Point mutations in a minibinder against polyketide cyclase

The target is a polyketide cyclase: MPRFAHTLSVSAPPSAIFAIVDDVSQTPTWLSRCTGIDKLDPGTNDVGTRLRYHYADGRRTGVMDGQIVAREPDRHFAMKFTDRMMDVTVDFVAASDGVGTTLTHTIDIATKGFGRAFGPVIKRQLPKQTLDAMTSLKRLAEQRTSA

The starting minibinder is: MPFNMSKEEFRQEMADRSVRRFYEEGKSPEEVKEVLEELLREQGIDVEKHSPFFELFNKLLENGKIESPEEIADVVKNLHDLIIEEEEKAAQ

Co-folded model of the target and the binder:
Amino acid sequence: MPRFAHTLSVSAPPSAIFAIVDDVSQTPTWLSRCTGIDKLDPGTNDVGTRLRYHYADGRRTGVMDGQIVAREPDRHFAMKFTDRMMDVTVDFVAASDGVGTTLTHTIDIATKGFGRAFGPVIKRQLPKQTLDAMTSLKRLAEQRTSA
Amino acid sequence: MPFNMSKEEFRQEMADRSVRRFYEEGKSPEEVKEVLEELLREQGIDVEKHSPFFELFNKLLENGKIESPEEIADVVKNLHDLIIEEEEKAAQ
């Protein structure tokens, strides 16, 4: 079952990072495979808020349904998504370190059905995609803070 | 000197055929898929029942998402195991 966690330092306060990750309409700007996330429930991003995640990967496109599963403002944001082939948990945890933020991003993928055949591909791709996403998120948060 | 192909030998033959066809012989993803389907048909398996597995496999090869002989072999062995599991459940 593929799982990957990465921790890095961001030269921005936790509030700047979570202004990006809490607003799921911004996700395509830093997560290259994401083409959009729809909020299916209006209002604030409470735990249980339903989401629809749209992705593209080459010629393959798809949709995963999900929900927010953890939210502590400026500290913790997590979502869970599912389709016929996998369950994906996406988790962000941050702590102020006095001069910026220590940010940890965890992705956990549980394959199911015929998705279990493709575990080797997922295992190879997950670390690179996670690091690329984290690098983009760091850059975006730092740019907005310095403006 | 093999006499009859055990389940494990067939599993390995599917993987070896896929690697040979794609990397050594330069066959298209569709041609690799067709060989696997024919091997399964020879075992009495209704391949049409499992077409979503093969359609996704074909697309991953076309898009370059399976990047090595080891990955093809592993995916094909996993596909074999899932298909046999399904066939054994259906026979209960």

Every structure and every effect on binding described here comes from computational prediction, and none has been measured.

1. The first variant is E67L, in the binder loop between helices 3 and 4, where the glutamate lies against target R124 and forms a salt bridge with it. The mutation is predicted to be harmful, so the starting design remains the current lead. The model cannot place this variant on the target with confidence, which leaves no new contacts to read. A reasonable inference is that leucine, though able to lie along an arginine side chain, cannot replace the attraction to its positive charge.

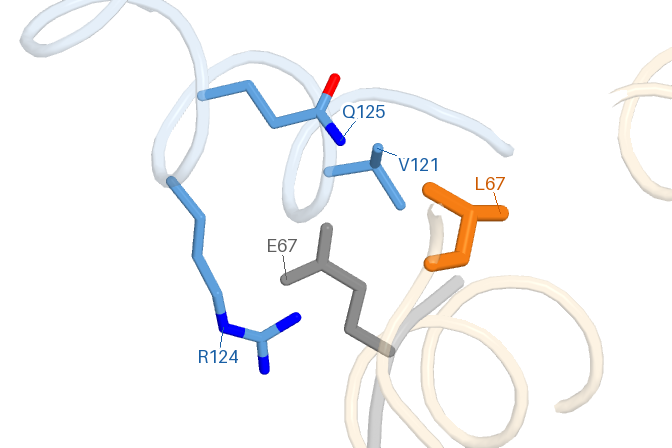
E67L with target V121, R124 and Q125, showing the old side chain in gray, the new one in orange and the target residues in blue. Here and below, any dashes link polar atoms that lie close in one sampled model; only those that persist from model to model count as bonds in the text.

2. K59F puts an aromatic ring on binder helix 3, replacing a lysine that has no consistent contact with the target. Predicted binding is improved, and this variant becomes the current lead. The phenylalanine rests against target D57 and R60, both strand residues. Its flat face probably suits that surface better than a flexible lysine does, and removing a positive charge near target R60 may also help.

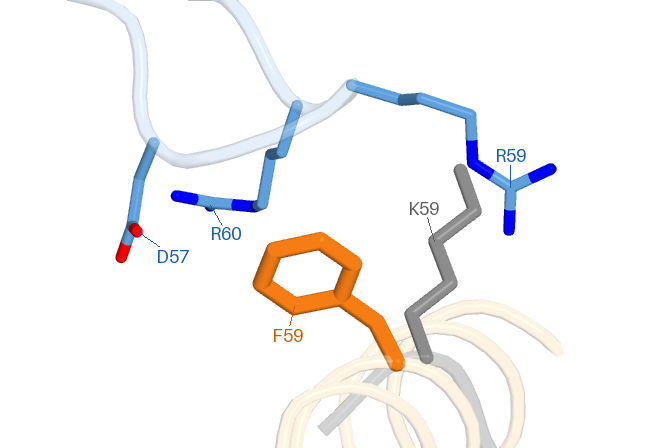
K59F with target D57, R59 and R60.

3. K77Y puts an aromatic ring on binder helix 4, again replacing a lysine with no lasting target contact. It is predicted to destabilize the complex severely and is dropped. No reliable binding arrangement emerges, and the contacts do not explain why. The cause may lie within the binder, perhaps in the stability of this helix.

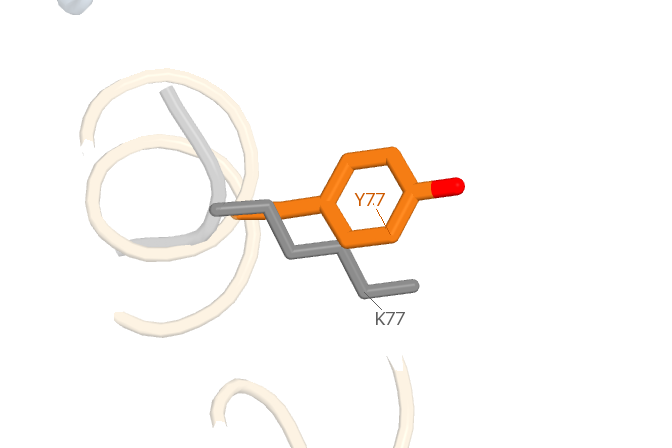
K77Y, with no target residue near enough to be drawn.

4. E71P changes a glutamate in binder helix 4 that leans on target R124 and pairs with its charge. The mutation is expected to reduce affinity sharply, and the current lead stays as it is. The variant's position on the target is uncertain. Proline removes the charge, but it also lacks the backbone NH used in helical hydrogen bonding, so a lost salt bridge and a distorted helix could both contribute.

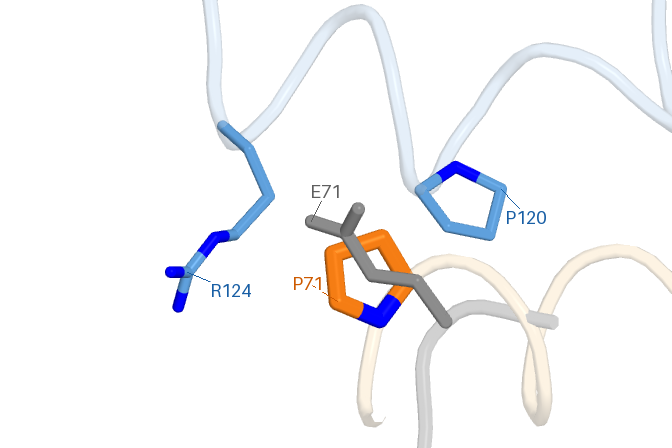
E71P with target P120 and R124.

5. L60Q swaps a leucine in binder helix 3, which touches target F118, for a polar side chain of similar size. This is predicted to be harmless, but with no gain the leucine is kept. Glutamine still reaches target F118. Elsewhere, binder L79 picks up that same ring while binder L56 loses touch with target R60. The methylenes of glutamine seem able to supply the contact needed here.

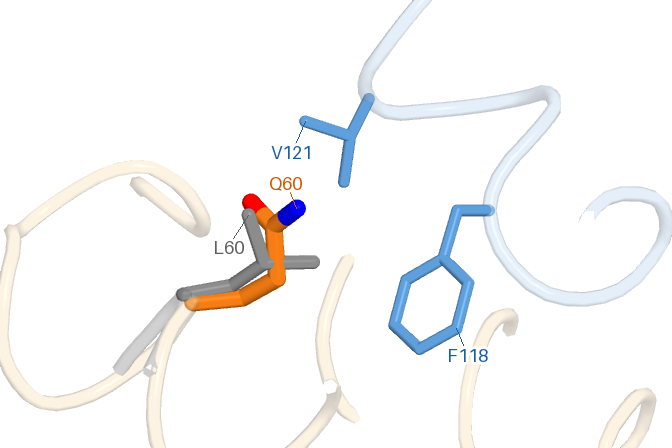
L60Q with target F118 and V121.

6. N78Q lengthens a side chain in binder helix 4 by one methylene. The asparagine sits against target A117 and hydrogen bonds to its backbone. Predicted binding is greatly reduced, and the mutation is not kept. The model gives no dependable picture of the complex. Since the amide group is the same, reach is the likely problem: a backbone partner has little freedom to move and meet a longer side chain.

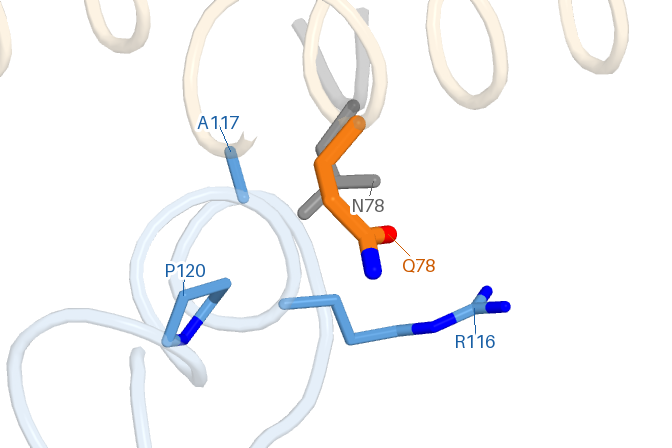
N78Q with target R116, A117 and P120.

7. I66V trims one carbon from a binder loop residue that only grazes target V121 and R124. The change is predicted to be deleterious, so isoleucine stays. Valine brushes the same residues, and binder F53 gains a contact with target F118, neither of which accounts for the result. Possibly the bulk of isoleucine supports the loop that presents binder K65 and E67 to the target.

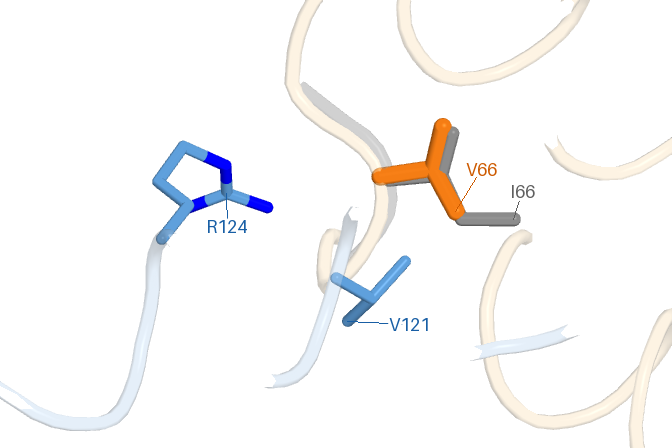
I66V with target V121 and R124.

8. I66G removes that same binder side chain altogether, along with its light touch on target V121 and R124. This variant is predicted to be very harmful and is set aside. It cannot be placed reliably on the target. The penalty grows as the side chain shrinks from valine to glycine, which fits a structural role for isoleucine, and glycine's backbone freedom may loosen the loop further.

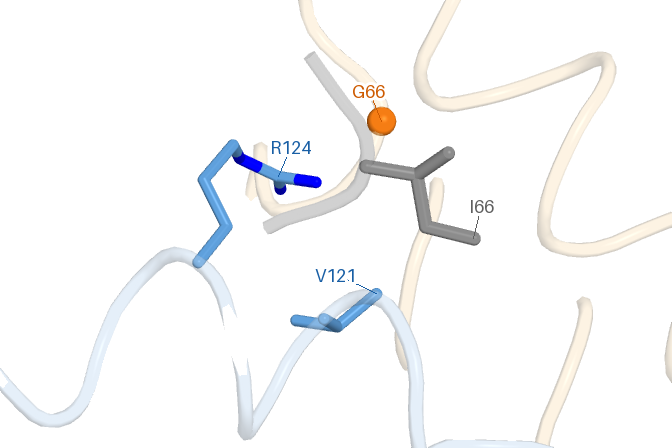
I66G with target V121 and R124.

9. K65S shortens a binder loop lysine that forms a salt bridge with target D57 and a backbone hydrogen bond with target R124, while sitting near the like charge of target R33. Predicted binding is essentially unchanged, and the current lead keeps its lysine. Serine makes a backbone hydrogen bond with target Q125 instead, and the salt bridge from binder E62 to target R59 disappears. Relief of repulsion may roughly offset the lost attractions.

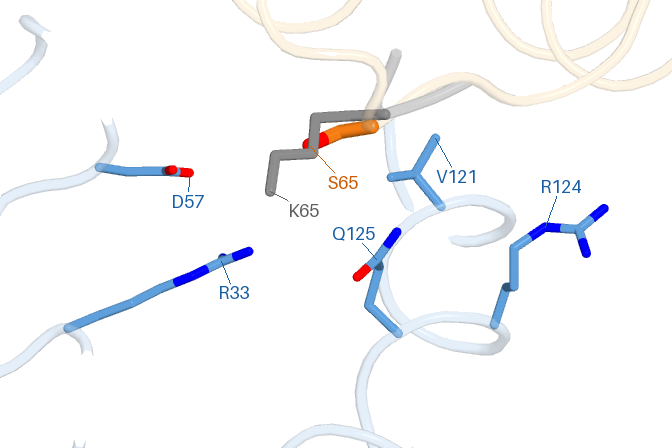
K65S with target R33, D57, V121, R124 and Q125.

10. L56E introduces a negative charge into binder helix 3, where the leucine contacts target R60, M85 and F118. The mutation is expected to enhance affinity, and it joins K59F in the current lead. Glutamate forms a salt bridge with target R60 while lying against target M85, F114 and F118. Binder E62 loses its salt bridge to target R59, and binder L82 its contact with target F114. The site borders both a hydrophobic patch and an arginine, which probably suits a side chain with a nonpolar stem and an acidic tip.

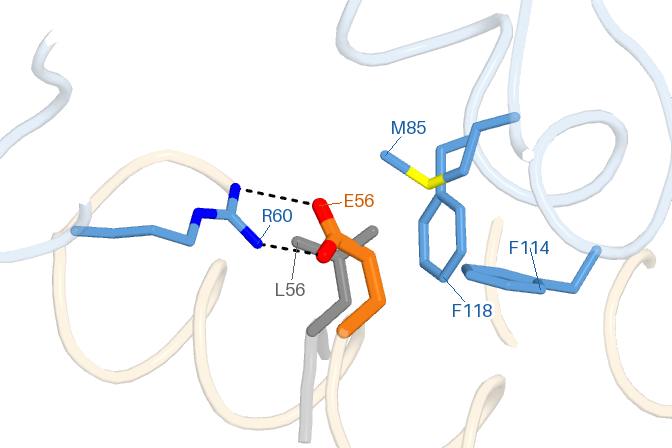
L56E with target R60, M85, F114 and F118.

11. N78F places a ring where the asparagine of binder helix 4 touches target A117 and hydrogen bonds to its main chain. It is predicted to be strongly deleterious and goes no further. No trustworthy bound structure results. Phenylalanine cannot make the side-chain hydrogen bond, and it may also be too bulky for a position so close to the target backbone.

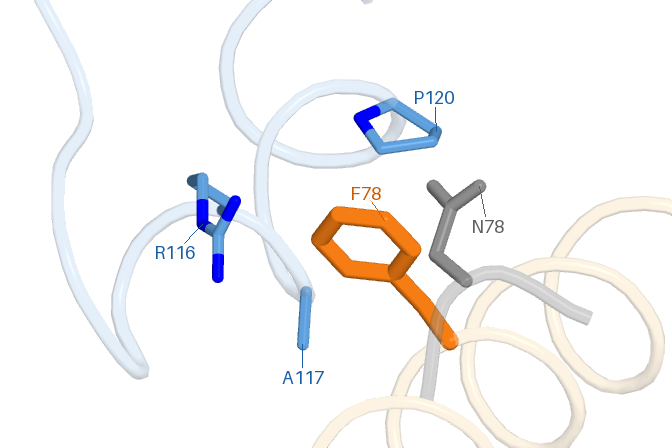
N78F with target R116, A117 and P120.

12. F59H exchanges the phenylalanine in binder helix 3, which rests on target R60 in the current lead, for a smaller, polar ring. The effect is predicted to be neutral, so phenylalanine is retained. Histidine lies against target D57 and R60 and hydrogen bonds to D57. Binder K65 gains contact and a backbone hydrogen bond with target Q125, binder L79 reaches target F118, and binder E56 loses target F114. A flat ring appears to be the useful feature, since the added hydrogen bonds bring no net benefit.

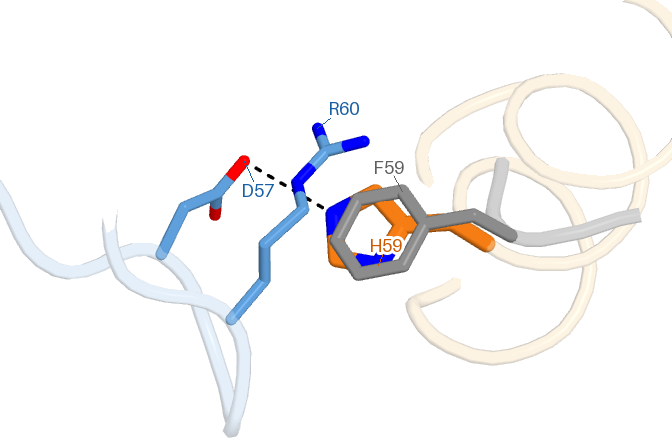
F59H with target D57 and R60.

13. N78E puts a longer, acidic side chain in place of the binder asparagine that hydrogen bonds to the backbone of target A117. Predicted binding is reduced, and asparagine stays. Glutamate still touches target A117, but the hydrogen bond is gone. Together with the glutamine and phenylalanine variants, this suggests that the site needs both the short reach and the amide of asparagine. The contacts do not show why glutamate costs less than glutamine.

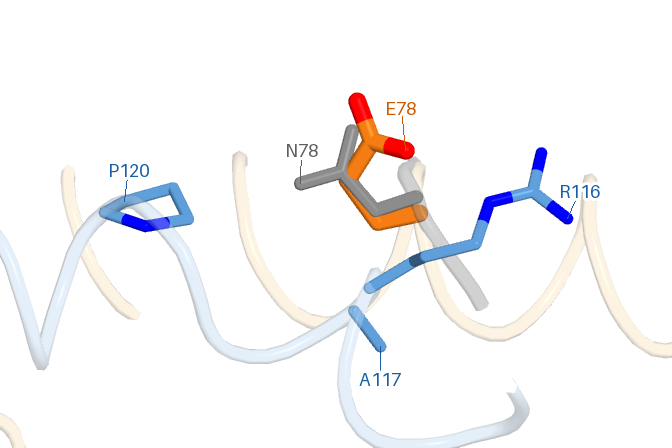
N78E with target R116, A117 and P120.

14. V75F enlarges a hydrophobic residue in binder helix 4 that sits against target F118. The mutation is predicted to destabilize the complex greatly and is not carried forward. The model finds no convincing way to seat this variant. Valine probably fills the available space already, so a ring would crowd either target F118 or the neighboring binder side chains.

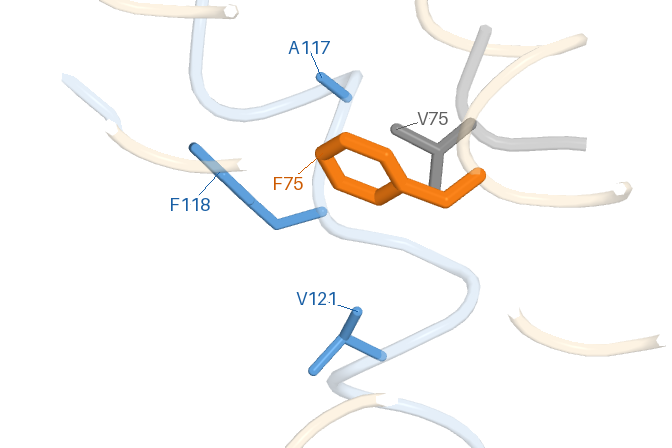
V75F with target A117, F118 and V121.

15. L79I moves the branch point of a side chain in binder helix 4, where the leucine currently touches target A117. This is predicted to be highly beneficial, and the current lead now carries it alongside K59F and L56E. Isoleucine settles against target F118, and binder F53 gains contact with target A117. Size and hydrophobicity hardly change, so the likely explanation is shape, with the new branching letting this part of the binder fit more closely around both target residues.

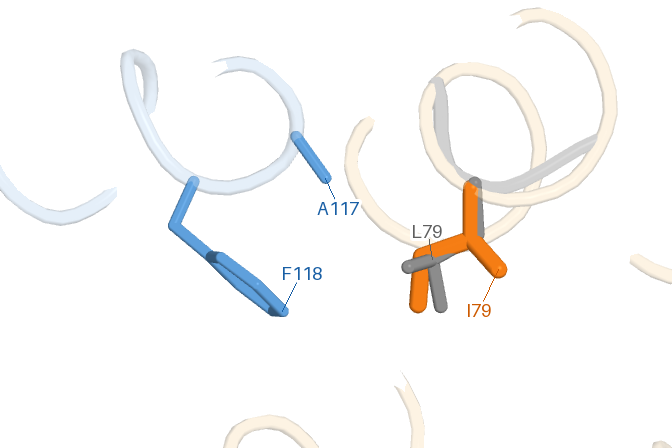
L79I with target A117 and F118.

16. F53V replaces a ring in binder helix 3, in contact with target F114 and A117, with a small branched side chain. Predicted binding stays about the same, and the current lead is unaltered. Valine touches target F114 and F118, while binder L82 regains target F114. The hydrophobic contacts seem able to redistribute here, so an aromatic residue does not appear essential.

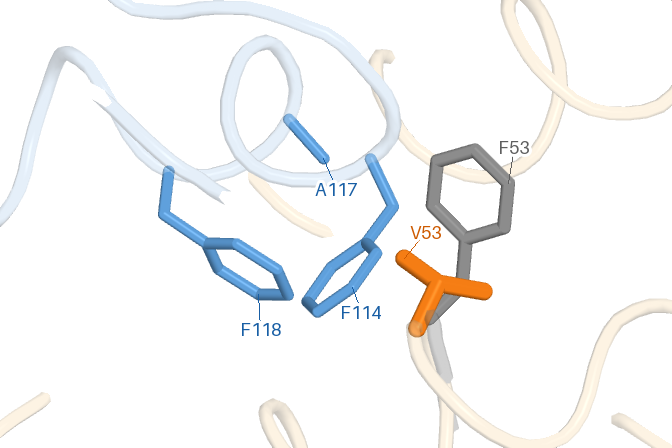
F53V with target F114, A117 and F118.

17. P52L changes a proline in binder helix 3 that lies against target F114. The mutation is predicted to be neutral and is not adopted. Leucine keeps that contact and also reaches target R84. Either nonpolar side chain presumably covers the ring adequately, and the extra reach seems to add little.

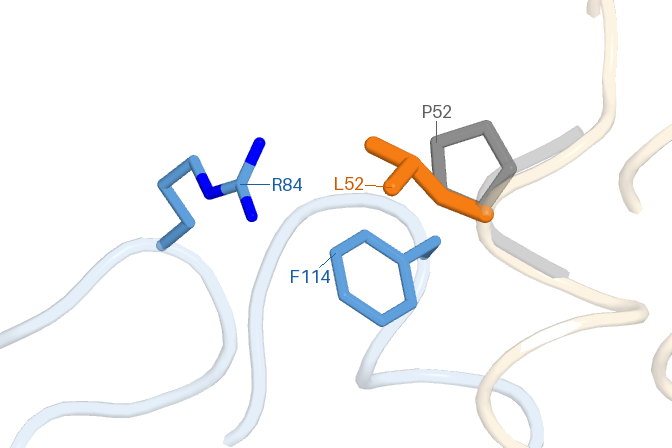
P52L with target R84 and F114.

18. E71Q removes the charge but keeps the shape of the glutamate in binder helix 4 that rests on target R124 and forms a salt bridge with it. It is predicted to be harmless, though no better, so glutamate remains. Glutamine still lies along target R124 without the salt bridge. Binder E67 gains a hydrogen bond to target Q125, and binder K65 loses its backbone hydrogen bond with target R124. The charge thus looks dispensable, which points to backbone disruption as the likelier cause of the E71P result.

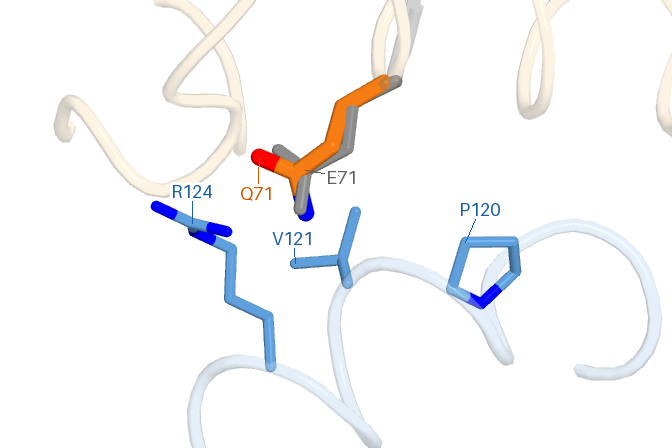
E71Q with target P120, V121 and R124.

The best design overall combines L56E, K59F and L79I, and its predicted binding is greatly improved over the start, with a confidently modelled interface. Its sequence is: MPFNMSKEEFRQEMADRSVRRFYEEGKSPEEVKEVLEELLREQGIDVEKHSPFFEEFNFLLENGKIESPEEIADVVKNIHDLIIEEEEKAAQ

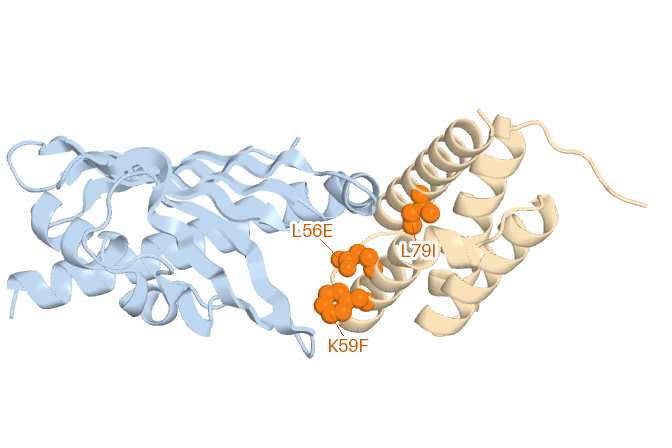
The whole final complex, with the target in pale blue, the binder in pale orange and the side chains changed by L56E, K59F and L79I as orange spheres.

The predictions favor a binder that covers the target's hydrophobic helical patch, F114, A117 and F118, with well-fitted nonpolar side chains. On the binder, that means isoleucine over leucine at 79 and a compact valine at 75, with F57 and L82 also contacting the patch. Binder positions 52, 53 and 60 are more forgiving, accepting leucine, valine and glutamine respectively. Position 78 is much stricter and favors asparagine, which hydrogen bonds to the backbone of target A117.

Around that patch, the favored binder meets target R60 with glutamate at 56, and target D57 and R60 with a ring at 59, either phenylalanine or histidine. Binder E67 is worth keeping for its salt bridges to target R124 and K128, whereas the charges at binder positions 65 and 71 can each be given up. Binder E85 pairs with target R116, though no variant tests its importance.

The predictions argue against proline at binder position 71, a bulky ring at 75, longer or larger side chains at 78, and leucine at 67. They also disfavor shrinking binder I66 or replacing binder K77 with tyrosine, so a residue with little or no target contact should not be assumed free to change.